Researcher: The target is a Sel1 repeat family protein: MNHAISLNTAIIVTGVSKRTLWRRVSDGQIARQDNDARGRAMLTLANLVPMLCVPVAPEDFELLCEADAGDADAQNDLAQLFLDADRPDIALHWLQLAVDQEHPDAMHNLAKLHIKGIGVPKDETKGLMWLAKAASCGHPIASQQVAALQSLQKPQ

The starting minibinder is: MPSLSELLEEVFDSPRERAWSELQRIVALSKKRGRRRALRELKERARSGDGRILSVEELEREAERL

The two are predicted to dock like this:
Amino acid sequence: MNHAISLNTAIIVTGVSKRTLWRRVSDGQIARQDNDARGRAMLTLANLVPMLCVPVAPEDFELLCEADAGDADAQNDLAQLFLDADRPDIALHWLQLAVDQEHPDAMHNLAKLHIKGIGVPKDETKGLMWLAKAASCGHPIASQQVAALQSLQKPQ
Amino acid sequence: MPSLSELLEEVFDSPRERAWSELQRIVALSKKRGRRRALRELKERARSGDGRILSVEELEREAERL
Repeated sequence: MNHAISLNTAIIVTGVSKRTLWRRVSDGQIARQDNDARGRAMLTLANLVPMLCVPVAPEDFELLCEADAGDADAQNDLAQLFLDADRPDIALHWLQLAVDQEHPDAMHNLAKLHIKGIGVPKDETKGLMWLAKAASCGHPIASQQVAALQSLQKPQ
Repeated sequence: MPSLSELLEEVFDSPRERAWSELQRIVALSKKRGRRRALRELKERARSGDGRILSVEELEREAERL
């Protein structure tokens, strides 16, 4: 299978500008494939490998393609790979996409990033908001954390 | 009265939260799509079953049977 990712995803995971990516397509360094079903310009992933901000093994190509196609589980998993690689700036992109689909683990992960100031300025209030939303969507740890916070605040 | 920071530190510095985070990492770092999906399902079933989060070793042992 000749994996491809959208132009926008290529920009995110390489840090290379749109103009430069199109120049390399024009020069033959990156092969463009047929547009996907949503009309997105698709670039051959193998040609992008040397430019990736974080090494992505061939075993993870399918994960990247699934995340690019909108699979929320894949988006959350891909974010974990970027967090593990100490690139919370890239991970935040994928977490936000998963959060927009109400993915509970992504909401909980986003809460932690704000609370700890990882990749974003520390903002405990914003982190608490995401924690509460994760709990409302059924996240088991977030639910227990919210219940604990409520119990610790009671005057008794 | 504890501050918001102290309350958040307490609830995020728990063995249960750390185990859940590590299980997410193990799922994401799996190099096989089918194994990743199966590990994700095992994690979620532990949540809905007895409320106990599987250890890293327990999750890996169950995944070996897949």

Modeller: The structures and binding effects, however plausible, are computed predictions rather than measurements.

Researcher: Comment on whether P2K+L7A+R16N favours or disfavours binding to the target.

Modeller: It is predicted to favour binding, and this variant becomes the working design. The binder's Lys2 packs against target Leu152, where proline had no lasting contact. In helix 1, Ala7 gives up leucine's packing on target Leu152 and Gln153. In helix 2, Asn16 keeps arginine's hydrogen bond to target Gln144 but loses its packing. The mutations come together, so none can be credited alone.

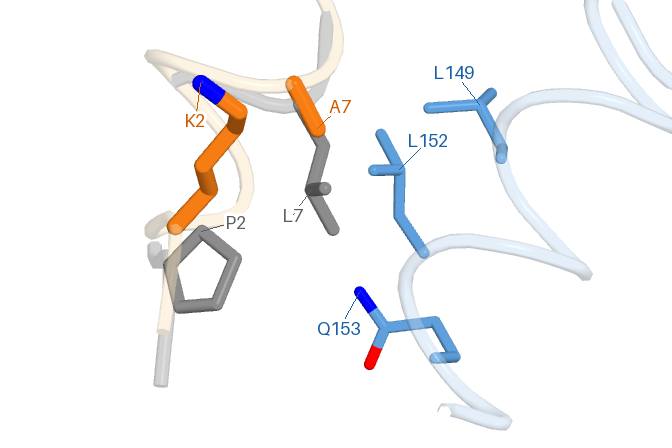
L7A and P2K near target Leu149, Leu152 and Gln153, with old side chains gray, new ones orange and target residues blue. Only one of the repeated predictions is pictured each time, with dashes for its possible hydrogen bonds; a bond that most other predictions lack is treated as absent in the text.

Researcher: Claim: the R47K variant binds better than the working design. Agree or disagree?

Modeller: Disagree; it is predicted to be about equal, so Arg47 stays. That helix 3 arginine rests on target Pro140, which lysine only grazes. The positive charge is conserved, and the packing seems to matter little.

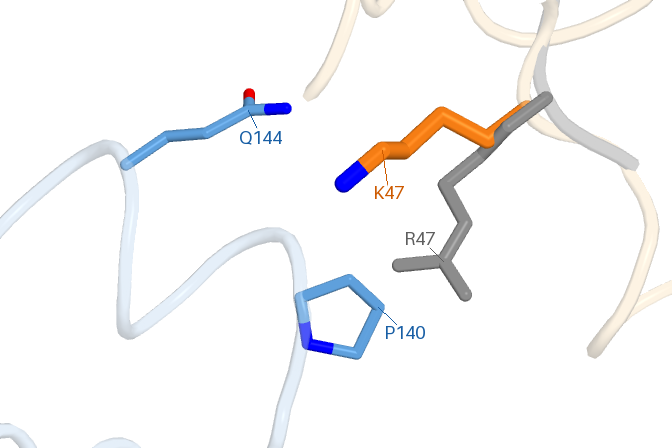
R47K beside target Pro140 and Gln144.

Researcher: Does S5E+F12E+W20L bind more tightly or more loosely than the working design?

Modeller: Far more loosely, by prediction, and it is dropped. No reliable bound arrangement emerges, so only the old contacts can guide us. The binder's Ser5 hydrogen-bonds to target Glu124, which a glutamate could repel. Its Phe12 lies against target His108, Lys112, Ile115, Leu131 and Gln145, a partly greasy pocket where burying a charge is probably costly. Its Trp20 covers target Pro140 and Ile141 and hydrogen-bonds to Asp105 and His139, which a leucine side chain cannot do. Any of these could contribute.

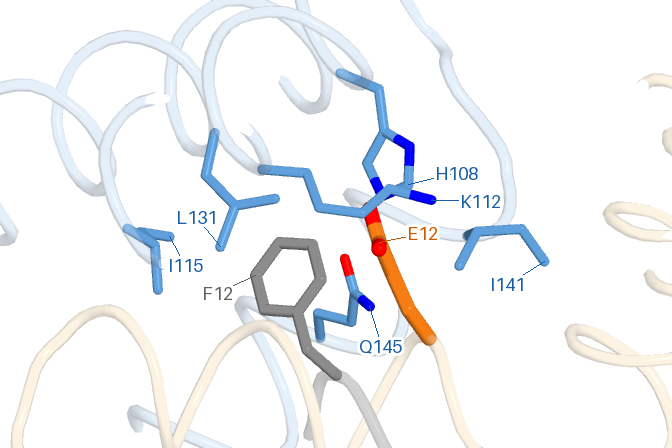
F12E, with the variant laid onto the earlier design's pose, among target His108, Lys112, Ile115, Leu131, Ile141 and Gln145.

Researcher: Does the L8F+K31N+G51Q variant lose affinity for the target?

Modeller: Yes, predicted affinity falls, so it is set aside. The binder's Phe8 keeps leucine's packing on target Ile115, Glu124 and Leu149 and adds Leu128. But in the binder's loops, Asn31 loses lysine's salt bridge to target Asp60, and Gln51 loses the hydrogen bond from glycine's backbone to target Gln144. Those polar losses may outweigh the extra packing.

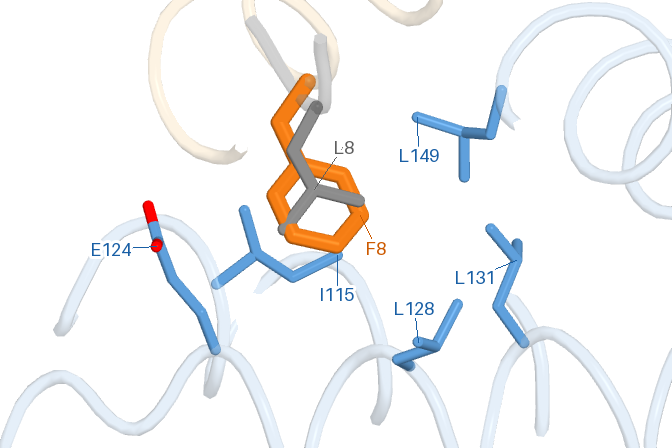
L8F among target Ile115, Glu124, Leu128, Leu131 and Leu149.

Researcher: Comment on whether M1F favours or disfavours binding.

Modeller: It does neither in the prediction, and Met1 stays. At the binder's tip, methionine just brushes target Pro155, while phenylalanine packs along Gln153, Lys154 and Pro155. The binder's Lys2 also gains a backbone hydrogen bond with target Leu152. Chain ends are often mobile, which may be why these additions bring no clear gain.

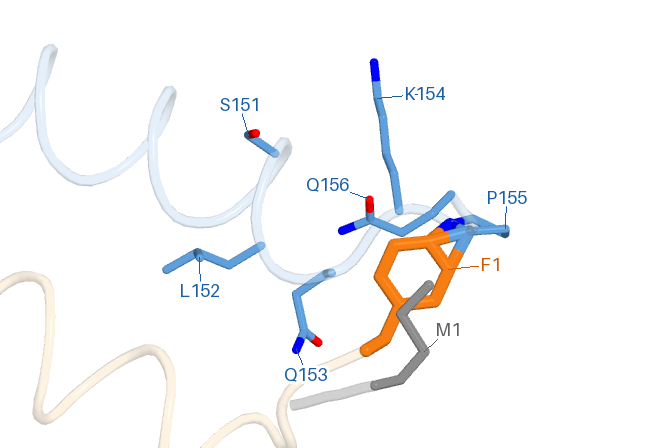
M1F beside target Leu152, Gln153, Lys154 and Pro155.

Researcher: Claim: A46I makes a better binder than the working design. Agree or disagree?

Modeller: Agree, it is predicted to bind better, and it is carried forward. Neither residue at this helix 3 position holds a contact with the target. Nearby, though, the binder's Lys43 now packs on target Asp105, and its Glu44 no longer sits close to that like charge. The larger side chain may act indirectly by adjusting how the helix sits.

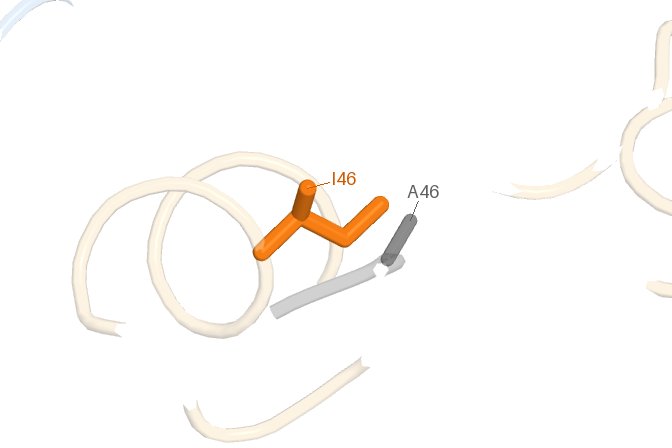
A46I, with no target residue close enough to be drawn.

Researcher: Is binding tighter or looser with S55T?

Modeller: Neither; modelled binding is about the same, and the working design keeps Ser55. This loop position has no steady contact with the target either way, and threonine conserves the hydroxyl group.

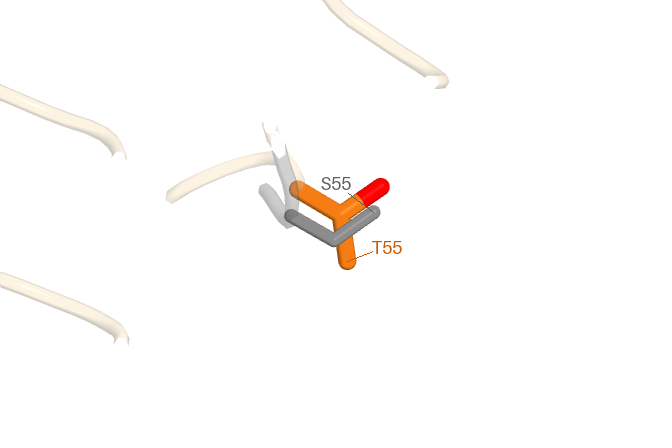
S55T, with no target residue near enough to show.

Researcher: Does R40N cost affinity?

Modeller: Yes, the predicted loss is large, so Arg40 stays. From helix 3, it packs on target Asp73 and forms a salt bridge with Asp77; the short, neutral asparagine does neither. The binder's Arg36 picks up Asp77, and its Ile46 and Arg47 find new contacts, but its Trp20 loses hydrogen bonds to target Asp105 and His139 and packing on Pro140. Arg40 therefore seems to help position the wider interface.

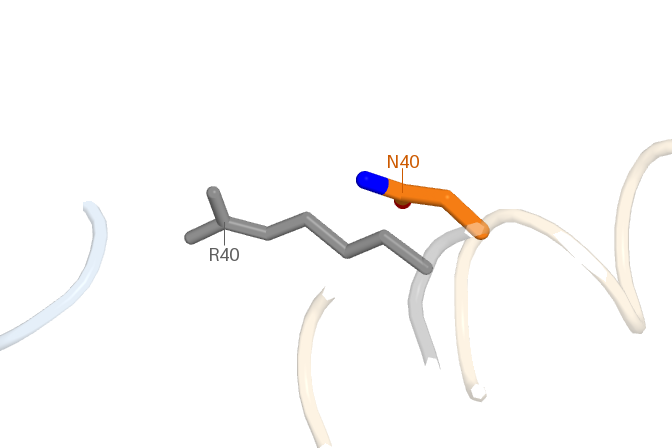
R40N, with the old binder laid onto the new pose and no target residue close enough to be drawn.

Researcher: Comment on how R25N affects binding.

Modeller: It strongly disfavours predicted binding and is not kept. The binder's Arg25, in helix 2, forms a salt bridge with target Asp84. Asparagine only skims target Gln80, and the binder's Gln24 loses its packing on that residue too. This acidic site appears to need a long, positive side chain.

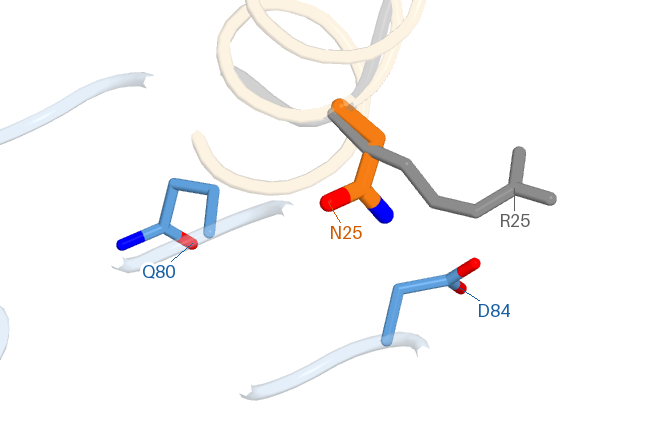
R25N near target Gln80 and Asp84.

Researcher: Claim: F12R+W20L+K43A improves on the working design. Agree or disagree?

Modeller: Disagree; it is predicted to bind far worse and is discarded. There is no trustworthy pose to read new contacts from. The variant removes the binder's aromatic Phe12 and Trp20, along with Lys43's salt bridge to target Asp105. As with S5E+F12E+W20L, a charge at position 12 accompanies leucine at 20. That points to the aromatic pair, without separating their contributions.

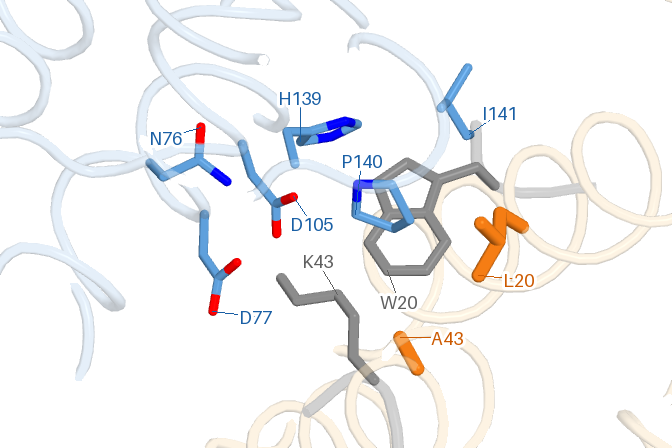
W20L and K43A near target Asn76, Asp77, Asp105, His139, Pro140 and Ile141.

Researcher: Does V27I bind more tightly or more loosely?

Modeller: More tightly, in the prediction, and it joins the working design. Valine and isoleucine at this helix 2 position both make only glancing contact with target Asp77, so the contacts don't explain the gain. Better packing within the binder is one possibility.

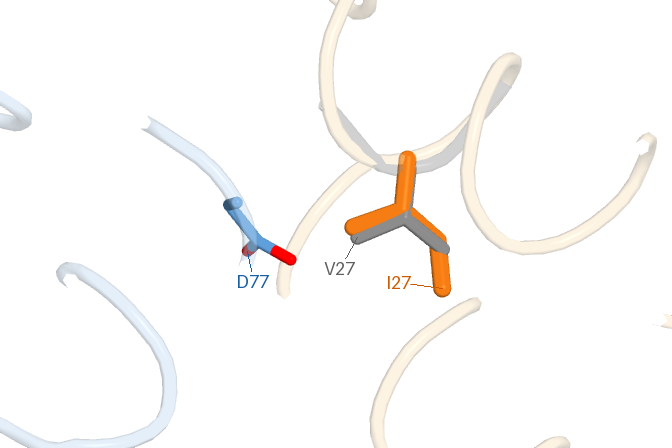
V27I beside target Asp77.

Researcher: Does the L4Y+V11S+L29K variant lose affinity?

Modeller: Yes, computed affinity drops, and the working design is unchanged. The binder's Tyr4 reaches target Leu149, where leucine had only faint contacts elsewhere, and its Lys29 adds a salt bridge to target Asp84. Its Ser11 gains a hydrogen bond to target Gln145 but loses valine's packing on Ala148 and Leu149. The binder's Lys2 and Glu10 also leave target Leu152, and its Phe12 leaves Leu131. The new contacts may not repay that lost hydrophobic packing along helix 1.

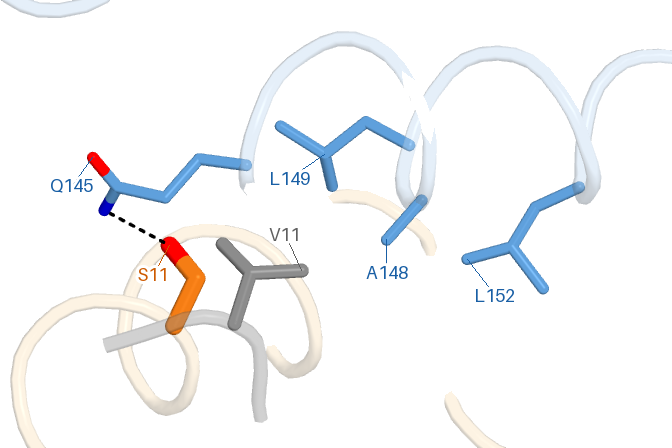
V11S beside target Gln145, Ala148, Leu149 and Leu152.

Researcher: Comment on whether F12M+R36Y+I53M favours binding.

Modeller: It is expected to disfavour binding, so it is left behind. The binder's Met12 keeps much of phenylalanine's packing but misses target Leu131. Its Tyr36 trades arginine's salt bridge with target Asp60 for packing and a hydrogen bond at Asp77. Its Met53 rests on target Ile141, as isoleucine did. A less filled pocket or the lost charge pair could be responsible.

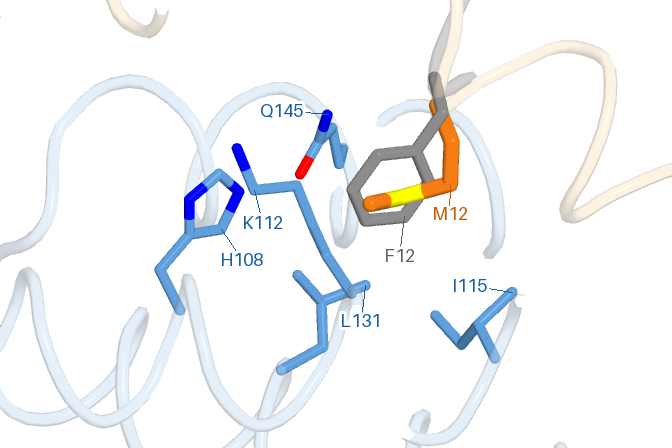
F12M among target His108, Lys112, Ile115, Leu131 and Gln145.

Researcher: Claim: L4Q+E10D+R33K is a better binder. Agree or disagree?

Modeller: Disagree; predicted binding is about equal, and it is not adopted. The binder's Gln4 and Leu8 gain packing on target Leu128. Its shorter Asp10 loses target Leu152, and its Lys33 lacks arginine's salt bridge to target Glu62. Either these contacts are minor or the gains and losses cancel.

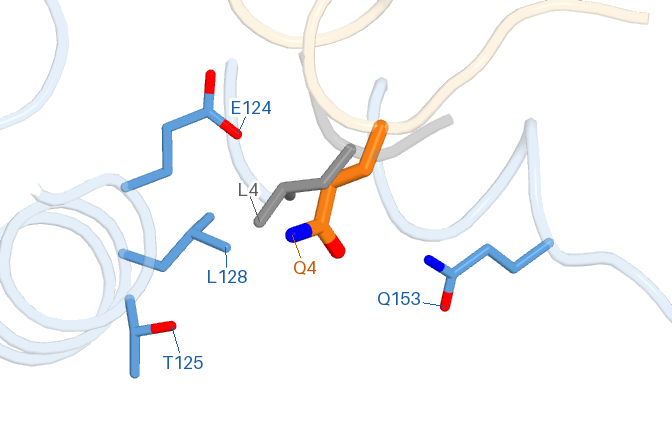
L4Q near target Glu124, Thr125, Leu128 and Gln153.

Researcher: Is binding tighter or looser with E10L+S21Q+R40E?

Modeller: Much looser, as modelled, so it is dropped. The binder's Leu10 still packs on target Leu152, but its Gln21 loses serine's hydrogen bond to target Lys112. Its Glu40 puts a negative charge near target Asp77, replacing a salt bridge with likely repulsion. Since R40N alone also causes a large predicted loss, position 40 is the leading suspect.

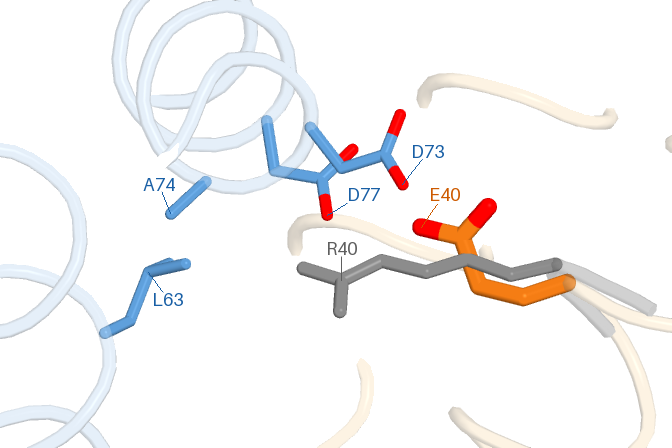
R40E near target Leu63, Asp73, Ala74 and Asp77.

Researcher: Does N16F lose affinity?

Modeller: Yes, affinity is predicted to fall, and Asn16 stays. Phenylalanine packs on target Ile141 and Gln144 but cannot make the side-chain hydrogen bond to Gln144 that both asparagine and the original arginine offer. The binder's Ile53 also loses target Ile141, although its Arg47 gains a hydrogen bond to the backbone of target Gly138. A polar partner seems to suit this spot better than a ring.

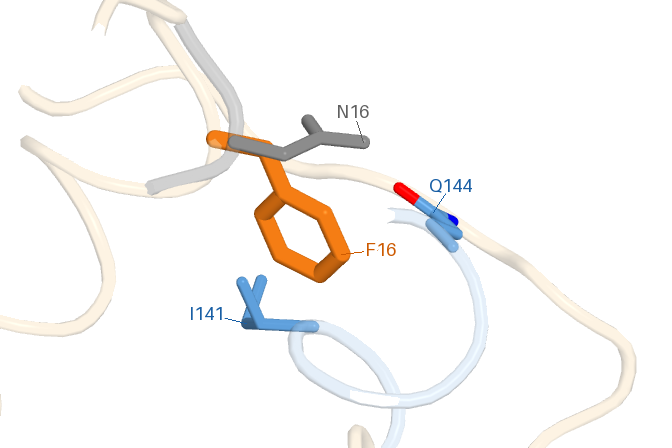
N16F beside target Ile141 and Gln144.

Researcher: Which design is best overall?

Modeller: The one carrying P2K+L7A+R16N+V27I+A46I, which has a confidently modelled interface and is predicted to bind far better than the start: MKSLSEALEEVFDSPNERAWSELQRIIALSKKRGRRRALRELKERIRSGDGRILSVEELEREAERL

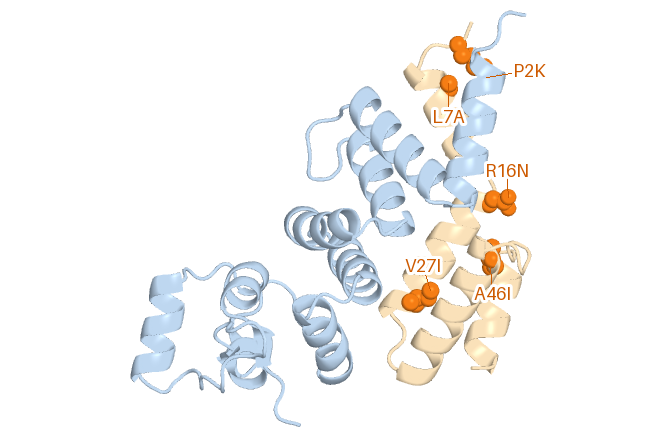
The whole final complex, with the target pale blue, the binder pale orange and side chains that differ from the start as orange spheres.

Researcher: What does this target want from a binder?

Modeller: The predictions favour long, positive side chains facing its acidic surface. The clearest cases are the binder's Arg25 at target Asp84 and Arg40 at Asp77. Its Lys31 and Arg36 at target Asp60, and Lys43 at Asp105, probably help, though they are only altered in combinations.

They also favour aromatic anchors, again on combined evidence: the binder's Phe12 against target Ile115 and Leu131, and its Trp20 over Pro140 and Ile141, hydrogen-bonded to Asp105 and His139. Around these, the preference is for hydrophobic packing from binder positions 8 and 11 onto target Leu149, and a hydrogen-bonding side chain at 16 for target Gln144. Isoleucine is favoured at binder positions 27 and 46, despite little or no direct contact.

The predictions argue against neutralising either key arginine, placing an acid near target Asp77, replacing the aromatic pair, or trading polar partners for bulk. Extra contacts at the binder's tip bring no clear predicted benefit.